# Edits to a minibinder against an Ig-like domain-containing protein

The target was an Ig-like domain-containing protein from Eubacteriales.

Target sequence: MTITLASGKKQVISVTVQKTTVRTTKITGLKSSVTVARNKKLTLKPVISPITSQEKVTYSSSNKKIATVSSSGVITGKKKGTAYITVKSGKIRKKVKVVVMS

Starting binder sequence: SSLKEEILEAFQTYKEVFEEMVEEEEPNKKEIREMHKDFKGNRKDLMEDAKKEQSKELEKLIDEKFEKLNKKFEKFLS

Predicted complex (target, then binder):
């Protein structure tokens, strides 16, 4: 598209319409710390915003000997101690401290 | 599948948690010191596992990852 400025100078503007990926802007619904008994489970329930986000939720554990986390956010206590879980969606991440009790 | 994947996941998770803690408006140094202690303990456990597998490659990986992140812990807590 060509436009003419008040000076009479012409400027070419290229306009492209592209599909916009809906990205995660926020993760809520997580406590900063949770407690789980050994051999018991606790399911994390993260809330992803916007609800239309196309970025999947992933989980990781700092120490699987103390606590594991499934791909669905189910924490299993393994051994008394402390581990950290990261909950991620796209570029957004949140930490959860997991205290495993006897 | 494996001990290598467990090592990499652990160090990446510690790194990400540490980065989030130090970027908080008011970092909690007591909690960061506690995590640093847990981090050093887990390094010891992972090193024992690497030695049981007789893998010098995994021992070297643990040492390299530990050195990098441990420097960041010590610098922040100094």
């Amino acid at each position: 598209m060509t436009i003419t400025l008040a000076s009479g100078k012409k400027q070419v503007i290229s306009v492209t319409v592209q599909k916009t990926t809906v990205r995660t802007t926020k993760i809520t619904g997580l406590k900063s710390s949770v407690t789980v008994a050994r051999n018991k489970k606790l399911t994390l329930k993260p809330v992803i915003s916007p609800i239309t986000s196309q970025e999947k939720v992933t989980y990781s554990s700092s120490n699987k000997k103390i606590a594991t986390v499934s791909s669905s956010g189910v924490i299993t206590g393994k051994k008394k101690g402390t581990a950290y879980i990261t909950v991620k969606s796209g570029k957004i991440r949140k930490k959860v401290k997991v205290v495993v009790m006897s | 599948s494996s001990l290598k994947e467990e090592i990499l996941e652990a160090f990446q998770t510690y790194k990400e948690v540490f980065e989030e803690m130090v970027e908080e408006e008011e970092p909690n140094k007591k909690e960061i010191r506690e995590m640093h202690k847990d981090f050093k303990g887990n390094r010891k456990d992972l090193m024992e596992d690497a030695k049981k597998e007789q893998s010098k490659e995994l021992e070297k990986l643990i040492d390299e990852k530990f050195e990098k992140l441990n420097k960041k812990f010590e610098k922040f807590l100094s």

All structures and effects on binding were computed, not measured.

## Q12N, K29R and H36R

The first mutant changed the binder's Q12 in helix 1 and K29 and H36 in helix 2, none of which steadily touched the target. Scoring these edits suggested better binding, and the mutant became the template for subsequent edits. The new residues made no steady contacts either, leaving the gain unexplained.

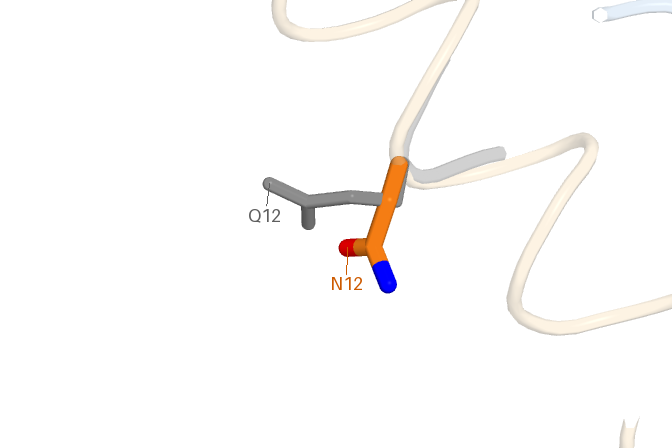
Q12N, with the old side chain gray and the new one orange; target residues, otherwise blue, are too distant to appear. Dashes in these pictures mark polar contacts in a single prediction; only those that persist from model to model count as bonds in the text.

## Y14M, M21V and E34Y

In helix 1, Y14 rested against target S62 and M21 against target Y84 and K95; E34 in helix 2 formed a salt bridge with target K97. Where these edits were made, predicted affinity slipped, and the template was kept. M14 only grazed S62, V21 retained K95 alone, and Y34 had no steady partner. Reduced packing and the missing charge pair may both have contributed.

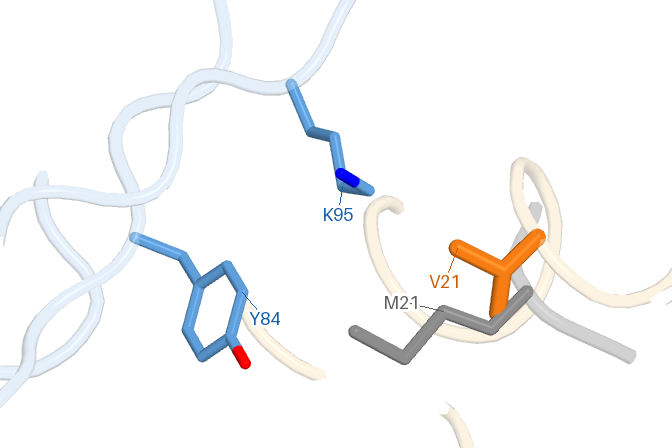
M21V beside target Y84 and K95.

## E34D, M35Q and N42S

Along helix 2, E34 paired with target K97, M35 lay against target Y84, and N42 hydrogen-bonded to the target's S62 backbone while touching N63. Once edited, the binder was predicted to bind far more loosely, and the mutant was dropped. It could not be placed reliably on the target. Shortening two polar side chains and making a hydrophobic one polar plausibly undermined this helix's grip.

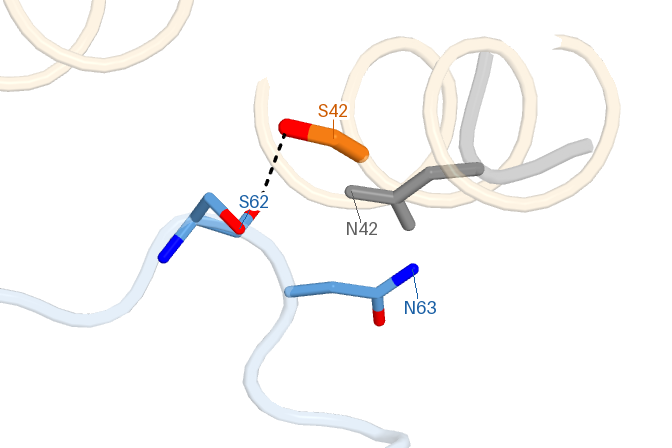
N42S beside target S62 and N63.

## T13I and E31Q

T13 in helix 1 hydrogen-bonded to target S60 and sat against S61 and S62; E31 in helix 2 brushed target Y84 and K97. Scoring the pair suggested much poorer binding, so the template stood. I13 touched all three serines without the hydrogen bond, and Q31 had no steady contact. The binder shifted, losing salt bridges from E9 and E6 to target K64 and K65, perhaps because isoleucine was too bulky.

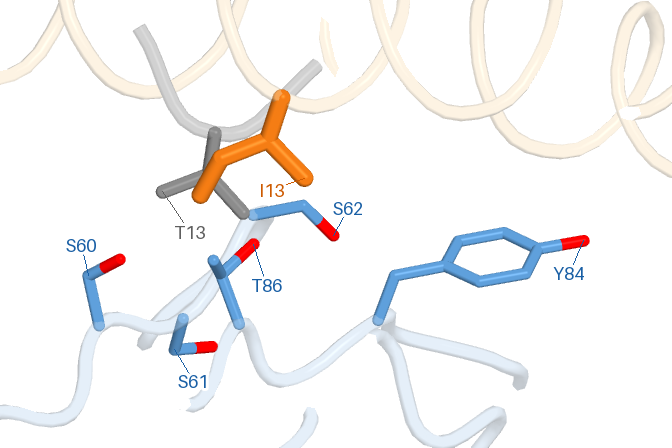
T13I among target S60, S61, S62, Y84 and T86.

## T13E, M35F and D49F

Binder T13 met target S60 to S62, while in helix 2, M35 touched target Y84 and D49 paired with target K65. With these edits, computed affinity fell sharply, and none was retained. No dependable binding arrangement emerged. A charge crowded against the serines, a rigid ring beside Y84 and the removal of an acid could each have been responsible.

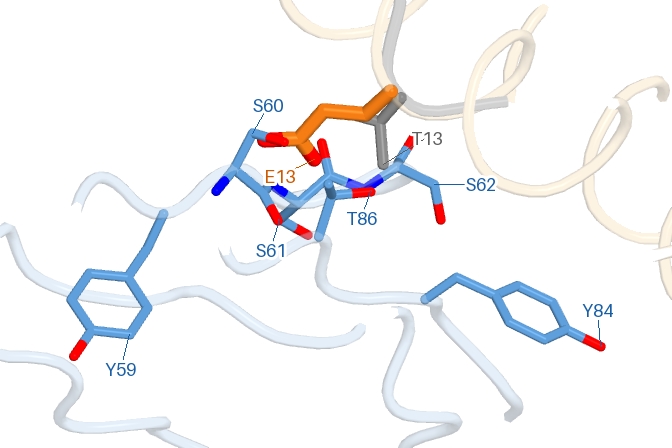
T13E laid onto the template's pose, near target Y59 to S62, Y84 and T86.

## A10S and M21L

In helix 1, A10 lightly touched target S61 and S62, and M21 lay against target Y84 and K95. Once both were replaced, the modelled binder held more loosely, and the template was kept. S10 gained a hydrogen bond to the S62 backbone, but L21 lost Y84 and binder E24 lost its salt bridge to K95. Branched leucine, like valine, may have lacked methionine's reach, although its effect was not isolated.

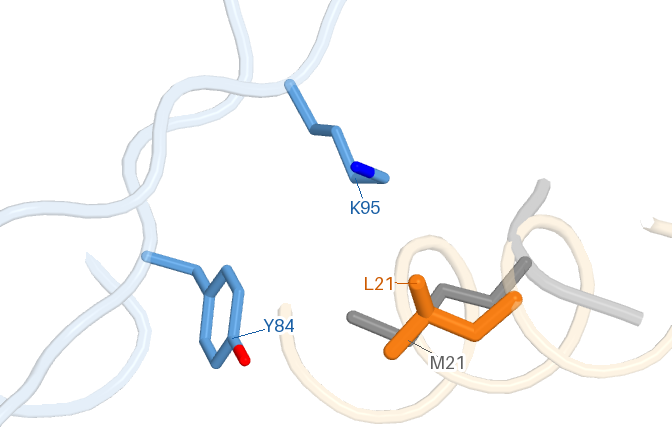
M21L beside target Y84 and K95.

## E16D, E20K and E31D

In helix 1, E16 paired with target K88 and touched R93, and E20 rested on target K95; binder E31 skimmed target Y84 and K97. Scoring this mutant suggested far poorer binding, and it was discarded. D16 paired with R93 instead and touched target T86, while D31 remained marginal. K20 still lay against K95, making repulsion between positive charges a likely cause.

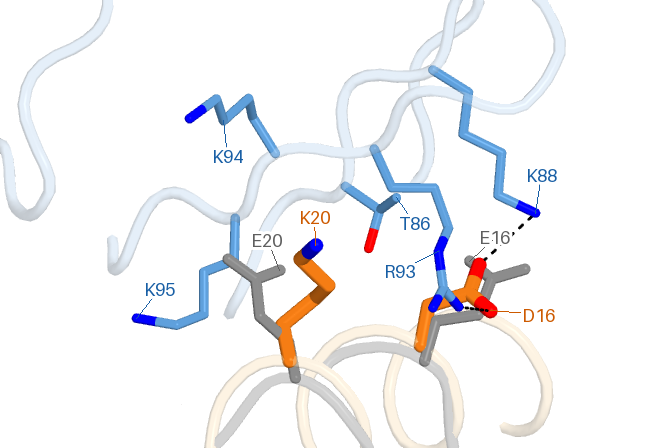
E16D and E20K near target T86, K88, R93, K94 and K95.

## E9R, Y14M and E20A

E9 in helix 1 touched target S60, hydrogen-bonded to the S61 backbone and paired with K64. Binder Y14 and E20 rested on target S62 and K95, respectively. Where all three were changed, predicted affinity dropped steeply, so the template stayed. R9 brought a like charge close to K64, and M14 and A20 scarcely reached the target. Repulsion probably compounded the thinner packing.

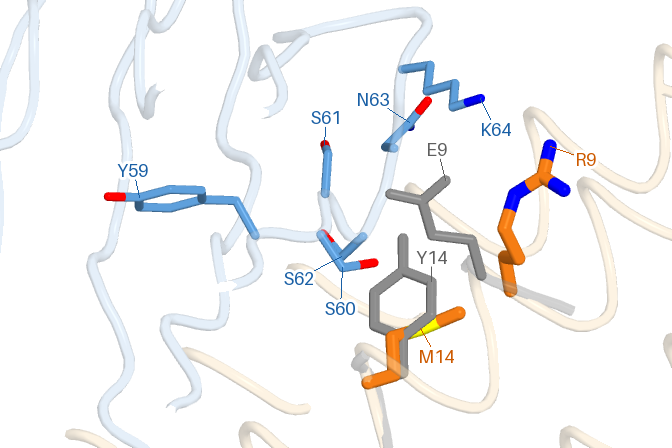
E9R and Y14M near target Y59 to K64.

## E20M and E57D

Binder E20 lay against target K95, whereas E57 in helix 3 had no steady contact. Once these edits were introduced, the binder was predicted to bind more tightly, and this mutant became the template. M20 spread across target R93, K94 and K95, and binder T13 gained a hydrogen bond to the target's S61 backbone. With D57 still unengaged, methionine packing along the hydrocarbon portions of these basic residues was the likelier explanation, though neither edit was tested alone.

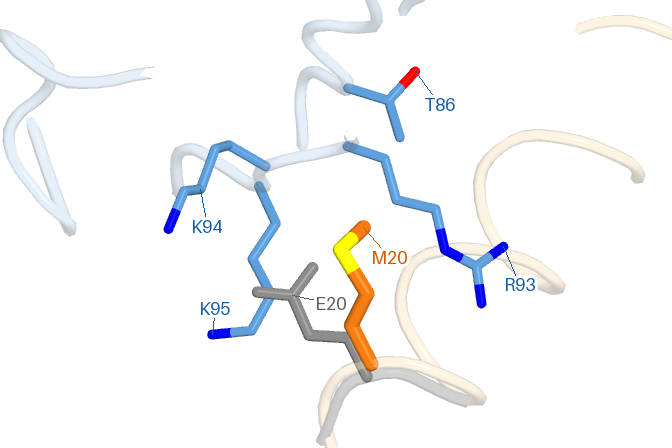
E20M beside target T86, R93, K94 and K95.

## A10S, E19S and E24W

Binder A10 grazed target S61 and S62; E19 in helix 1 and E24 in the following loop paired with target R93 and K95, respectively. Scoring the edits suggested much poorer binding, and they were dropped. S10 again hydrogen-bonded to the S62 backbone, S19 lost steady contact, and W24 leaned on R93. The new contacts apparently could not replace the salt bridges.

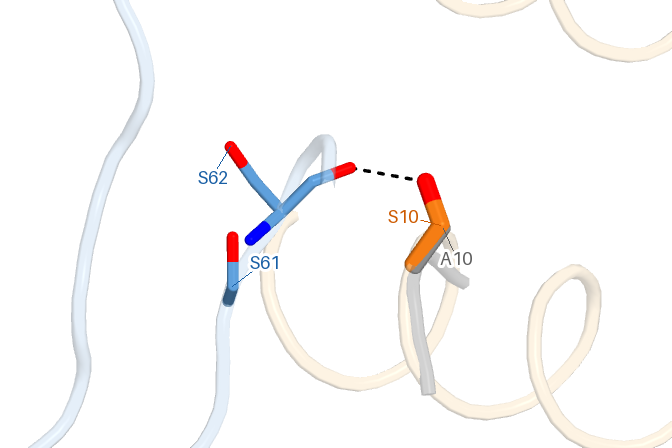
A10S beside target S61 and S62.

## N28D, K40R and D63N

The binder's N28 in a loop, K40 in helix 2 and D63 in helix 3 had no lasting target contacts. Where they were edited, predicted affinity was roughly preserved, and the template was unchanged. The replacements also stayed unengaged, which probably explained the small effect.

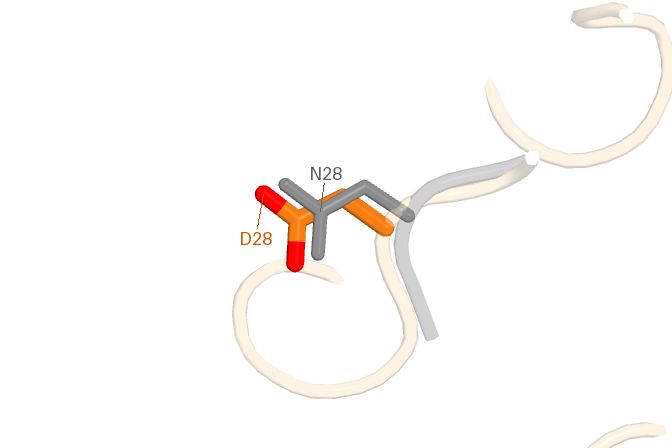
N28D, with no target residue near enough to draw.

## A10L and T13D

Binder A10 brushed target S61 and S62, while T13 sat against both and hydrogen-bonded to target S60 and the S61 backbone. Once it carried these edits, the binder was expected to bind far more loosely, and neither was kept. Its position on the target became uncertain. Added bulk, added charge or both may have prevented a close approach to the serines.

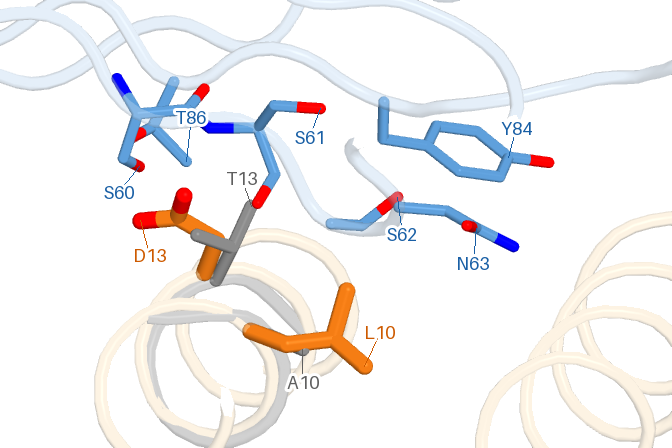
T13D and A10L laid onto the template's pose, near target S60 to N63, Y84 and T86.

## K30R, K60R and I62T

K30 in helix 2 and K60 and I62 in helix 3 did not steadily engage the target. Scoring this mutant suggested essentially unchanged binding, and the template was retained. The new side chains likewise found no target partner, consistent with a minor role in recognition.

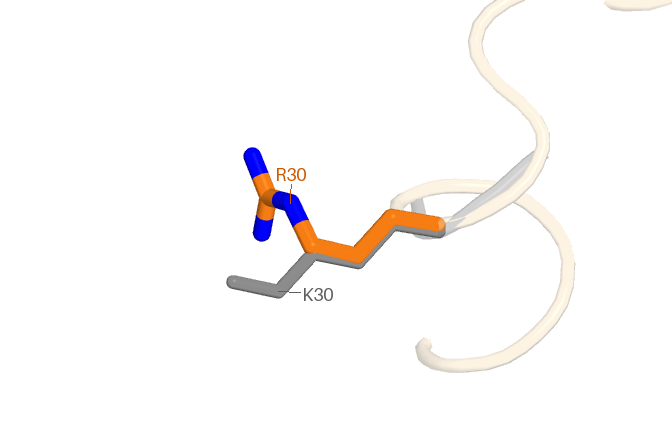
K30R, with no target residue within drawing range.

## R36H, D57E and N70D

Two edits restored starting residues, at R36 in helix 2 and D57 in helix 3, and the third changed N70 in helix 3; none of these steadily contacted the target. With these edits, computed affinity held about level, and the template stayed. No contacts appeared at these positions. The reversions hinted that H36R and E57D had contributed little to the earlier gains.

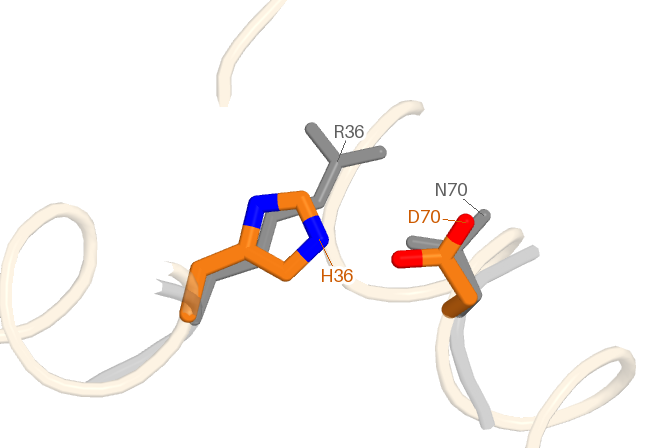
R36H and N70D, with no target residue close enough to show.

## E9D, E19Q and E31F

Binder E9 engaged target S60, S61 and K64, E19 paired with target R93, and E31 skimmed target Y84 and K97. Once these were replaced, the modelled binder held much more loosely, and the mutant was set aside. D9 kept the K64 salt bridge but lost both serines, and Q19 formed only a hydrogen bond with R93. F31 settled against Y84, which binder V17 and M21 no longer touched. Shorter reach, lost charge and rearranged packing were all plausible causes.

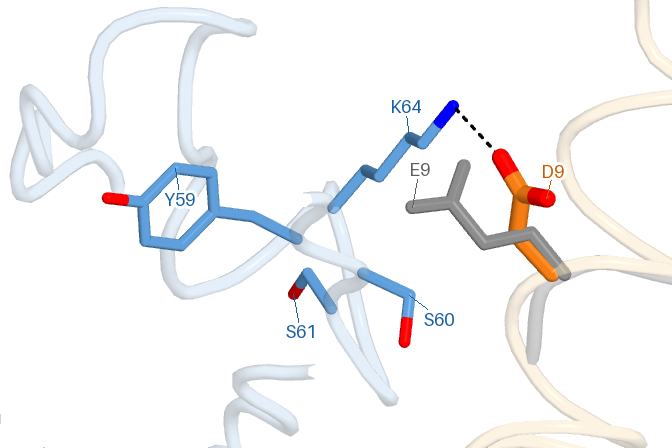
E9D near target Y59, S60, S61 and K64.

## T13V, E16D and D45N

Binder T13 hydrogen-bonded to target S60 and S61, E16 paired with target K88, and D45 in helix 2 touched target K65. Scoring these edits suggested about the same binding, so the template was kept. V13 lost the hydrogen bonds but contacted target S60 to S62, Y84 and T86. D16 paired with target K88 and R93, while N45 disengaged and binder M21 lost Y84. Valine's threonine-like size and the extra salt bridge may have offset the losses.

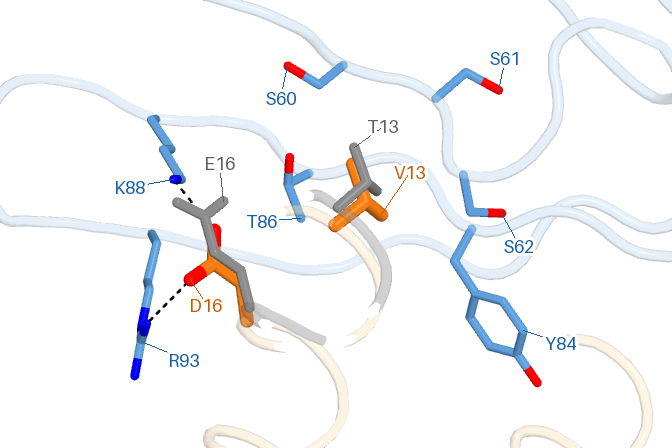
T13V and E16D near target S60 to S62, Y84, T86, K88 and R93.

## Q12N, E20M, K29R, H36R and E57D together

The best design carried these five edits and was predicted to bind far better than the starting binder, with a confidently modelled interface.

Final sequence: SSLKEEILEAFNTYKEVFEMMVEEEEPNRKEIREMRKDFKGNRKDLMEDAKKEQSKDLEKLIDEKFEKLNKKFEKFLS

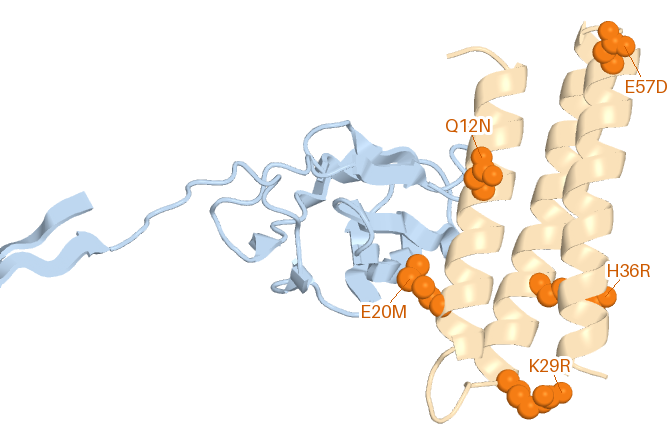
The final complex, with the target pale blue, the binder pale orange and side chains that differ from the start as orange spheres.

The predictions favored a binder that met this basic target surface with acids around a largely uncharged center, using helices 1 and 2. Binder E6 and D49 paired with target K65, E9 with K64, E16 with K88, E19 and E23 with R93, E24 with K95, and E34 with K97. Position 9 appeared to need glutamate's length, whereas position 16 accepted aspartate in one combination.

Against the target's serines, the models favored a compact, neutral residue at binder position 13, threonine or possibly valine, supported by A10, Y14 and N42. Target Y84 and R93 to K95 were best matched by the binder's hydrophobic V17, M20, M21 and M35.

Because edits came in groups, individual penalties remained inferences. The predictions nevertheless argued against positive charge at binder positions 9 and 20, larger residues at 10, bulk or acids at 13, branched replacements for M21, and removal of the acids at 19, 24 and 34.